Client: How can a small helical binder cover a patch of nonpolar side chains while also satisfying the exposed backbone and charges around it? My target is a DUF7831 domain-containing protein, possibly just one domain of it.

Target sequence: MPIIHQFDITRDDLHKNRGVLYVFGDNLTNNGLGGQAKEMRGEPNAVGIPTKKRPSMEEGSFFSDADFDAVVPLMSARFDRLIRHLEKGGIVVIPAAGLGTQRAELAKRAPKINAFLTDQLIRLFDRFPARIS

Starting minibinder, 76 residues: DEEIEKLKRRIKELKNVPPEELYEAAKEVFKLAKELQDKAESSGSSSEGIINSLIKELFLIAQENGNYDYDYYDDD

A model of the two together, with the target as the first chain:
């Protein structure tokens, strides 16, 4: 159905499924090939959700809840793209590991931002079924 | 029906899993959910709606509580 949870997403998956949007945890610089971005950044059907400031693991690279007001409109715009794609009958793949759950440490470092991200995901789930790949 | 109750129990138990273990524990529960998903589809079971709801709950638990010590080497 239209939302798919997948482990071990590969760049080949994105090449083979150009009509499918693949979501990944991104940073505000839109650079780097760490984490989920390794297999997805640069592809036209990859959609980055900002979960960190920079690709580094240095302290300044993480969001905190002081960033909430700046991050909300950025996340909202990316989820609006996902919703529009799903409304047209498209498929969206969201990593089964979640977004911001690994290198971004979002739940630990920015619990309010993480709650907002979770609410955006609930917004999708309220309208569209989900499957496991 | 017992399998669905098992899935519900496994999902509930994830809430108590330490962050450093949650990724691998969640993967095992996703495997169970996929098995039930596939079984319901192949047998034409009416359980698809319940399984869909449990998949969403499973993902949201991982999303909301995840702070994994899972090591991705990247772009430093």
């Amino acid at each position: 159905m239209p939302i798919i949870h997948q482990f071990d997403i590969t760049r080949d998956d994105l090449h083979k499924n150009r009509g499918v949007l693949y979501v990944f945890g991104d940073n505000l610089t839109n650079n780097g090939l760490g984490g989920q971005a390794k297999e997805m950044r640069g592809e036209p059907n990859a959609v980055g959700i900002p979960t960190k400031k920079r690709p580094s693991m240095e302290e300044g690279s993480f969001f905190s809840d002081a960033d909430f007001d700046a991050v909300v409109p950025l996340m909202s715009a990316r989820f609006d793209r996902l919703i529009r794609h799903l409304e047209k009958g498209g498929i969206v793949v969201i990593p089964a590991a979640g977004l911001g759950t690994q290198r971004a440490e979002l739940a630990k470092r920015a619990p309010k931002i993480n709650a907002f991200l979770t609410d955006q995901l609930i917004r999708l789930f309220d309208r569209f079924p989900a499957r496991i790949s | 029906d017992e399998e669905i109750e098992k899935l519900k129990r496994r999902i509930k138990e994830l809430k108590n899993v330490p962050p450093e273990e949650l990724y691998e524990a969640a993967k095992e529960v996703f495997k169970l959910a996929k098995e039930l998903q596939d079984k319901a589809e192949s047998s034409g079971s009416s359980s698809e709606g319940i399984i869909n709801s449990l998949i969403k709950e499973l993902f949201l638990i991982a999303q909301e509580n995840g702070n994994y010590d899972y090591d991705y080497y990247d772009d430093d």

Consultant: It takes both shape and polar partners. From the binder's second helix, Tyr23, Lys27 and Phe30 meet target Phe7, while Gln37 and Glu41 meet target Arg131. From its third helix, Phe59 sits among target His5, Ile94, Ala96, Gly98, Leu121 and Phe125. An acidic tail follows. Every structure and every effect on binding here is a computed judgement rather than a measurement.

Client: True or false: tyrosine in place of Ile55, with isoleucine in place of Phe59, makes a weaker binder.

Consultant: True, it is predicted to be far weaker. Ile59 keeps only target Leu121 and Phe125 from the ring's old pocket, Tyr55 trades target Ile132 for His5, and the binder shifts. An underfilled pocket is plausible, though either change could contribute.

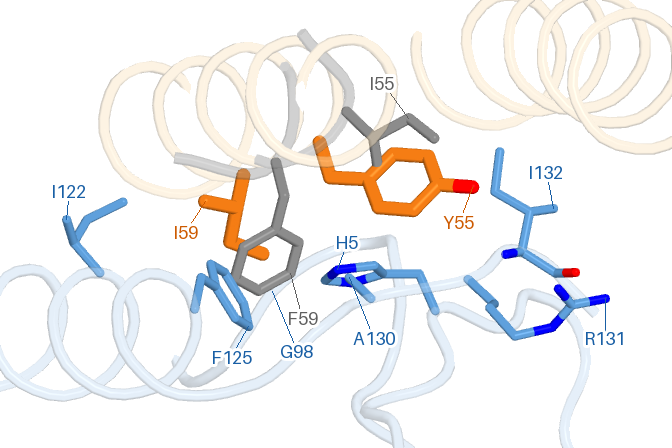
Isoleucine in place of Phe59 and tyrosine in place of Ile55 near target His5, Phe125 and Ile132, with old side chains gray, new ones orange and target residues blue. Each close-up shows one of several predicted models, with close polar atoms joined by dashes; the description keeps to bonds found in a majority of the models.

Client: Is methionine in place of Tyr23, with lysine in place of Glu41, better, worse or a tie?

Consultant: A predicted tie. Met23 keeps target Ala97 but loses Phe7, and Lys41 puts a positive charge beside target Arg131, ending a salt bridge. The contacts don't explain why this is tolerated.

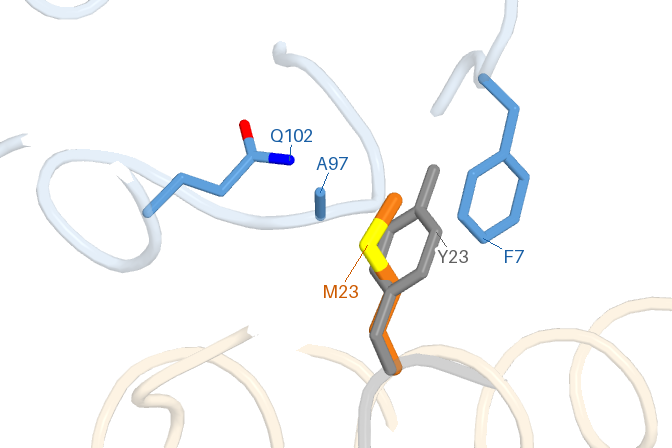
Methionine in place of Tyr23, with target Phe7, Ala97 and Gln102.

Client: Does proline in place of Phe30, with leucine in place of Glu41, favour or disfavour binding?

Consultant: It disfavours predicted binding. Pro30 retains target Phe7 but not Ala96 or Ile132, and Leu41 rests against target Arg131 without pairing its charge. Proline may also distort the second helix, whose Tyr23 and Lys27 leave target Phe7.

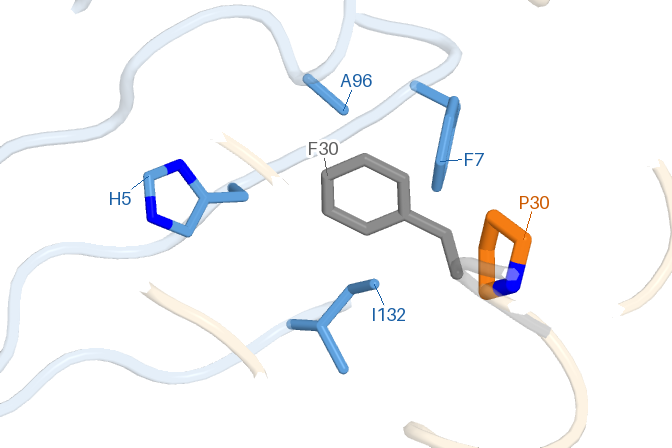
Proline in place of Phe30, with target Phe7, Ala96 and Ile132.

Client: How would binding shift with threonine in place of both Tyr68 and Tyr70?

Consultant: It is expected to weaken. In the tail, Tyr68 lies against target Thr101 and Gln102 and makes a backbone hydrogen bond with Thr101; Thr68 only grazes them. Thr70 still reaches target Gln102, so position 68 seems the likelier cause.

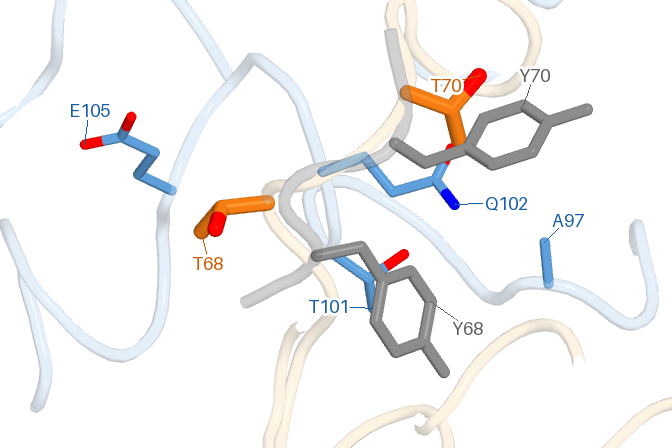
Threonine in place of Tyr68 and Tyr70, with target Thr101 and Gln102.

Client: Suppose it has leucine in place of Glu48 and tyrosine in place of Phe59. Is it a poorer binder?

Consultant: No, it is modelled as about as good. Tyr59 keeps the same pocket neighbours, suggesting room for a hydroxyl. Glu48 has no lasting contact, and Leu48 merely brushes target Met1. The starting design remains the current lead.

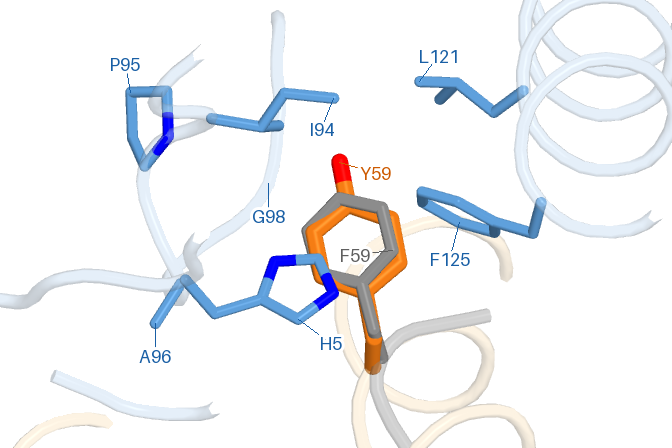
Tyrosine in place of Phe59, with target His5, Ile94, Leu121 and Phe125.

Client: True or false: arginine in place of Gln37, with alanine in place of Glu41, weakens binding.

Consultant: True, and the predicted loss is large. Gln37's hydrogen bond to the backbone of target Ile132 goes, as does Glu41's salt bridge. Target Arg131 now faces another arginine, so repulsion may compound those losses.

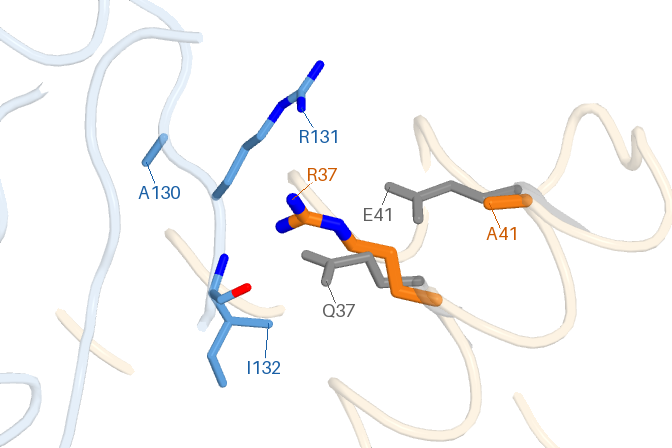
Arginine in place of Gln37 and alanine in place of Glu41, with target Arg131 and Ile132.

Client: Tag the variant with glutamine in place of Ala33 and valine in place of Glu41: better, worse or tie.

Consultant: Far worse, by prediction. Ala33 hardly reaches target Ile132, whereas Gln33 hydrogen-bonds to the backbone of target Ala96. But Val41 loses target Arg131, and binder Tyr23 and Lys27 leave target Phe7. The extra bulk at 33 may displace the helix.

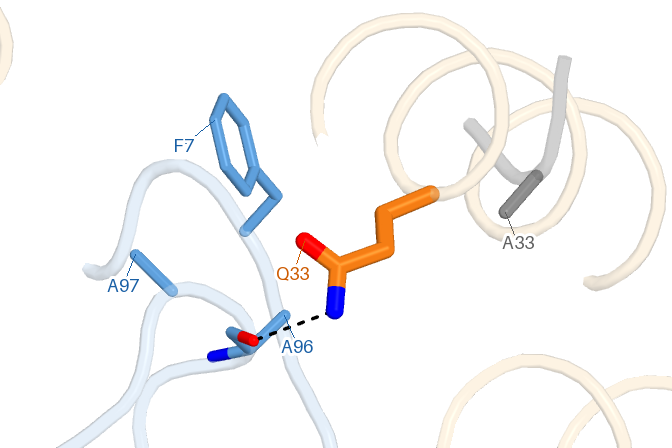
Glutamine in place of Ala33 near target Phe7 and Ala96, with the old binder overlaid on the new pose.

Client: Does aspartate in place of Gln63, with asparagine in place of Asp76, favour or disfavour binding?

Consultant: Neither, as computed. Asp63 gives up target Leu121 but keeps the hydrogen bond to Leu99's backbone and adds others to Gly100 and Thr101. Asn76 exchanges a salt bridge with target Arg103 for hydrogen bonds to Gly25 and Asn27. The binder shifts, and gains may offset losses.

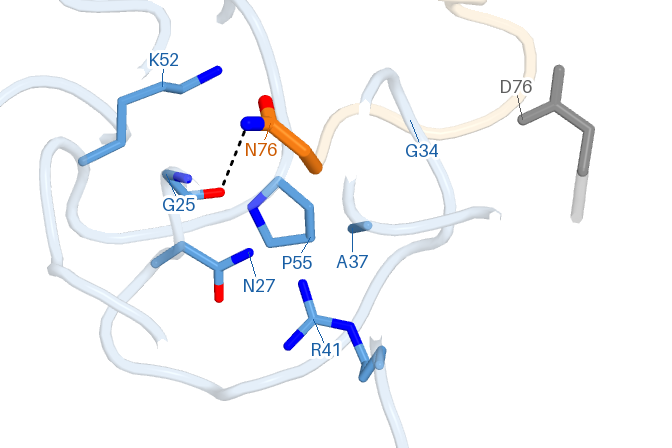
Asparagine in place of Asp76 near target Gly25, Asn27 and Gly34, with the old binder overlaid on the new pose.

Client: How would binding respond to leucine in place of Phe59 and glutamate in place of Asn67?

Consultant: It is predicted to weaken greatly. Leu59 keeps target His5, Ala96 and Phe125 but loses Ile94, Gly98 and Leu121. Position 67, in the tail, only skims the target with either side chain, so the poorly filled pocket is the likelier cause.

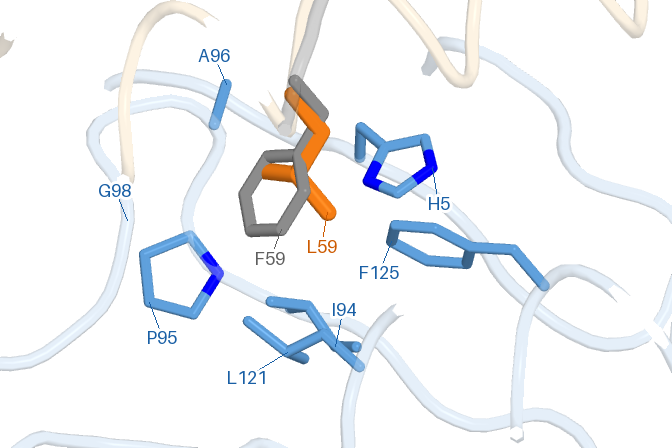
Leucine in place of Phe59, with target His5, Ile94, Leu121 and Phe125.

Client: Suppose it has tryptophan in place of Phe59 and asparagine in place of Asp76. Is it a poorer binder?

Consultant: Yes, a much poorer one in the prediction. Trp59 hydrogen-bonds to the backbone of target Pro95 but loses Gly98, and the binder moves. Asn76 loses target Arg103 with no replacement. The larger ring may fit the pocket poorly.

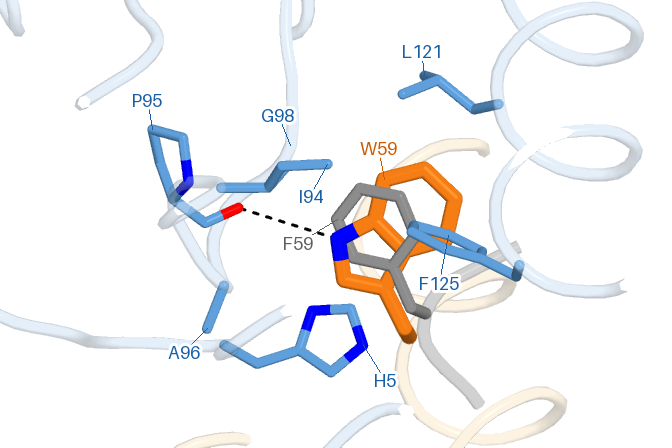
Tryptophan in place of Phe59, with target Pro95, Gly98, Leu121 and Phe125.

Client: True or false: phenylalanine in place of Glu41, with leucine in place of Gln63, makes a weaker binder.

Consultant: True, it is modelled as far weaker. Phe41 leans on target Arg131 without a salt bridge. Leu63 still touches target Leu99 and Leu121, but loses the hydrogen bond to Leu99's backbone that both glutamine and aspartate make, and the binder shifts. That backbone may need a polar partner.

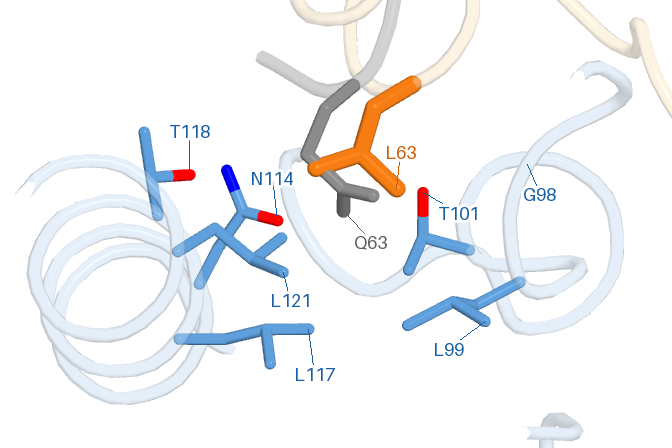
Leucine in place of Gln63, with target Leu99, Thr101 and Leu121.

Client: Better, worse or tie for tyrosine in place of both Ile55 and Phe59?

Consultant: Far worse, as computed. Tyr55 still meets target Ile132 and Tyr59 keeps its pocket, but binder Asn52 and Lys56 lose hydrogen bonds to the backbone of target Ala130 and Phe128. Since Tyr59 is tolerated in an earlier variant, suspicion falls on the bulk at 55.

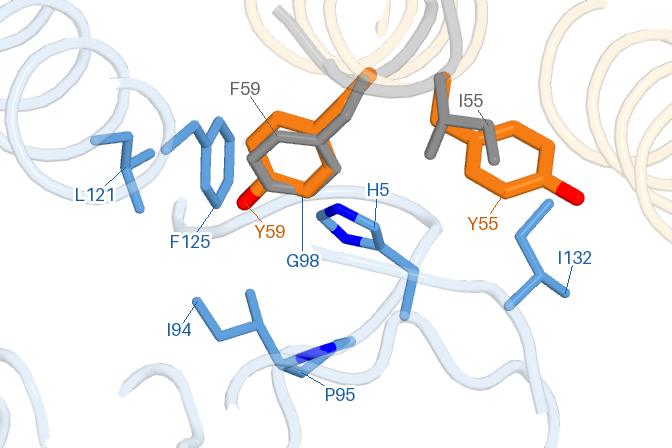
Tyrosine in place of Ile55 and Phe59, with target His5, Phe125 and Ile132.

Client: Does arginine in place of Lys27, with tyrosine in place of Asp74, favour or disfavour binding?

Consultant: It favours predicted binding. Arg27 stays against target Phe7 and adds a salt bridge with target Asp8. In the tail, Asp74 only grazes the target, whereas Tyr74 settles against target Met57. Either the charge pair or the nonpolar contact could help, and both changes carry forward in the current lead.

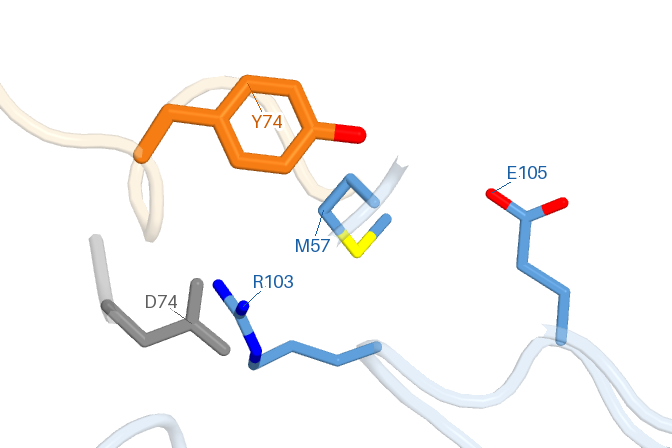
Tyrosine in place of Asp74 near target Met57 and Arg103, with the old binder overlaid on the new pose.

Client: How would that lead's binding shift with tryptophan in place of Phe59 and asparagine in place of Asp75?

Consultant: It is expected to weaken sharply. Trp59 keeps all the pocket neighbours and adds a hydrogen bond to target Pro95's backbone, while position 75 goes from no lasting contact to faint ones. The contacts don't explain the drop, though the ring may be too large.

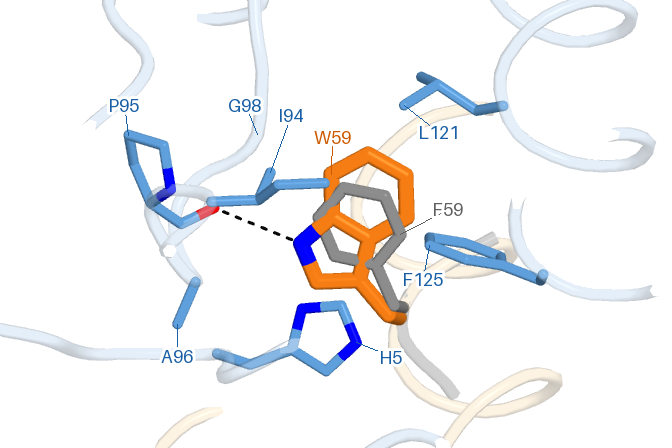
Tryptophan in place of Phe59, with target His5, Pro95 and Phe125.

Client: Suppose it has tyrosine in place of Arg27 and isoleucine in place of Phe59. Is it a poorer binder?

Consultant: Yes, by prediction. Tyr27 keeps target Phe7 but cannot form the salt bridge with Asp8, and Ile59 reaches only target His5 and Phe125. Both losses could contribute.

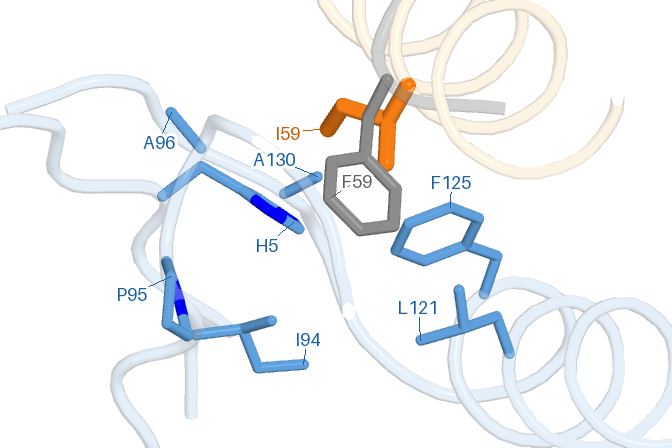
Isoleucine in place of Phe59, with target His5, Ile94, Leu121 and Phe125.

Client: True or false: tryptophan in place of Phe59, with asparagine in place of Asp76, weakens the current lead.

Consultant: True, the computed loss is large on this lead too. Position 76 has no lasting contact before or after, while Trp59 again occupies the pocket and hydrogen-bonds to target Pro95. That points to tryptophan, whose extra bond apparently doesn't make up for its bulk.

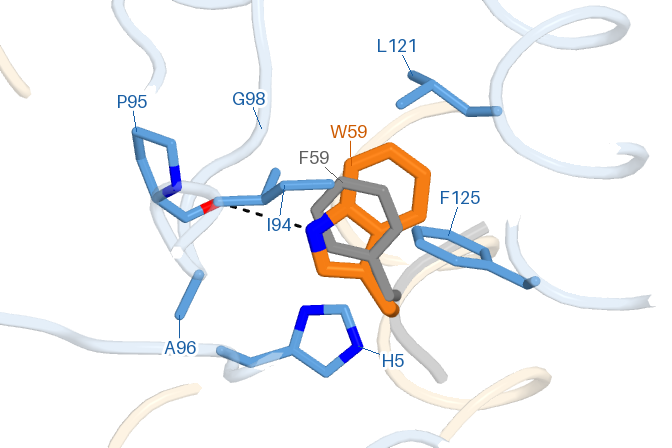
Tryptophan in place of Phe59, with target Ile94, Pro95 and Leu121.

Client: Tag methionine in place of Ile55, with glutamine in place of Tyr70: better, worse or tie.

Consultant: Far worse in the model. Met55 keeps target Ile132 and adds Arg131, but neighbouring binder Lys56 lets go of target Phe128, Pro129 and Ala130. Tyr70 rests on target Arg103 in this lead, and Gln70 loses that contact. Either change could be responsible.

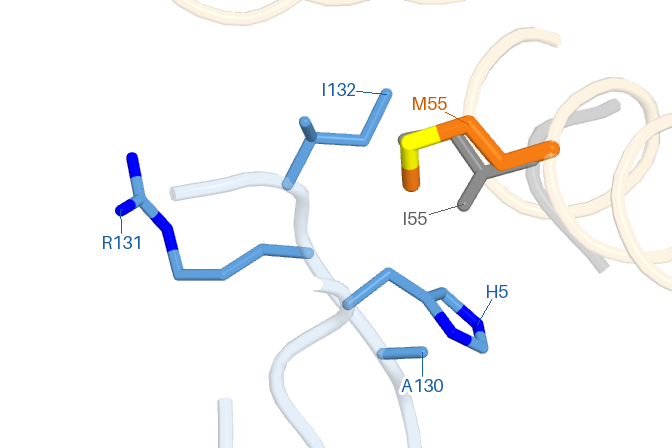
Methionine in place of Ile55, with target Ala130, Arg131 and Ile132.

Client: Does tyrosine in place of Phe30, with proline in place of Lys34, favour or disfavour binding?

Consultant: It strongly disfavours predicted binding. Tyr30 keeps target Phe7, Ala96 and Ile132, while Pro34 keeps target Ile132 but loses Ser133. Proline lacks the backbone NH that a helix relies on, so distortion is plausible, although the new hydroxyl at 30 could also matter.

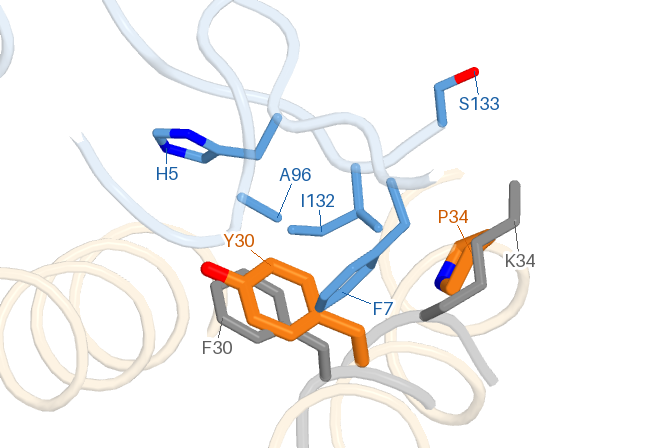
Tyrosine in place of Phe30 and proline in place of Lys34, with target Phe7, Ile132 and Ser133.

Client: How would binding shift with tyrosine in place of Asn52 and valine in place of Ala62?

Consultant: It is predicted to strengthen. On the third helix, Tyr52 gives up asparagine's contacts with target Pro129 and Ala130 to lie against Met1. Ala62 scarcely reaches the target, whereas Val62 meets target Ala97. Binder Lys56 also trades backbone hydrogen bonds for a salt bridge with target Asp126. Added nonpolar contact at either position may explain the gain, and both changes are kept.

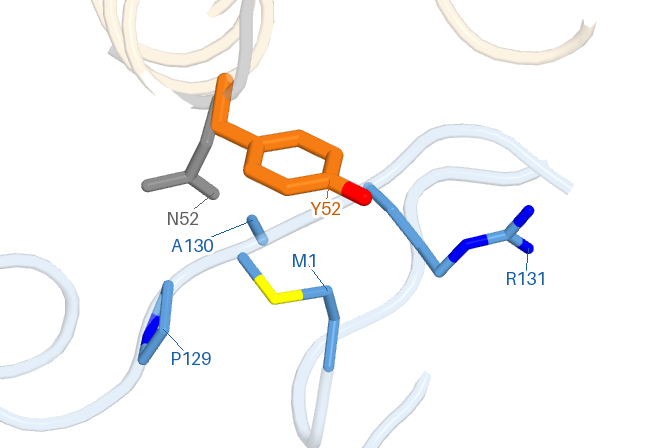
Tyrosine in place of Asn52, with target Met1, Pro129 and Ala130.

Client: Which design comes out best overall?

Consultant: That variant, which differs from the start by Arg27, Tyr52, Val62 and Tyr74. It is predicted to bind better than the starting design, and its interface is modelled with confidence.

Final sequence: DEEIEKLKRRIKELKNVPPEELYEAAREVFKLAKELQDKAESSGSSSEGIIYSLIKELFLIVQENGNYDYDYYYDD

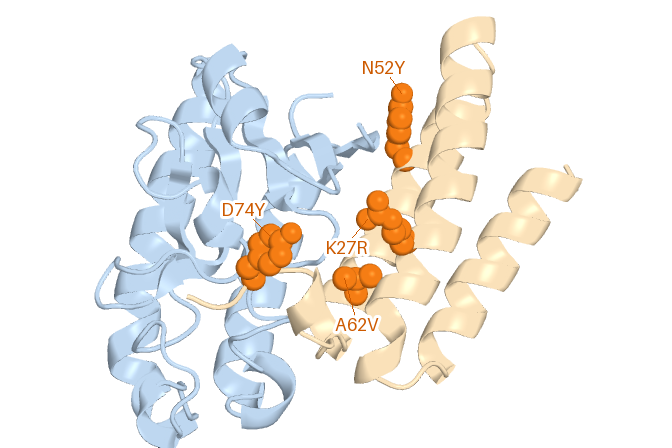
The whole final complex, with the target pale blue, the binder pale orange and the side chains that differ from the start as orange spheres.

Client: So what does this target want from a binder?

Consultant: The predictions favour a single aromatic ring at binder position 59, in the pocket lined by target His5, Ile94, Leu121 and Phe125. Phenylalanine suits it and tyrosine can be tolerated, while every variant with isoleucine, leucine or tryptophan there fares worse. Around that core, they favour Phe30 against target Phe7, Ile55 against target Ile132, and the pair of Tyr52 and Val62 reaching target Met1 and Ala97.

At the rim, they favour polar side chains at 37 and 63 that hydrogen-bond to the backbone of target Ile132 and Leu99, and Tyr68 along target Thr101 and Gln102. Arg27 beside target Asp8 is favoured together with Tyr74, though only Arg27 keeps a clear contact in the final model. Glu41 pairs with target Arg131, but one tie suggests that this bridge is dispensable.

The things to avoid, each inferred from paired changes, are proline in the second helix, extra bulk at 33 or 55, arginine at 37 and a purely nonpolar side chain at 63.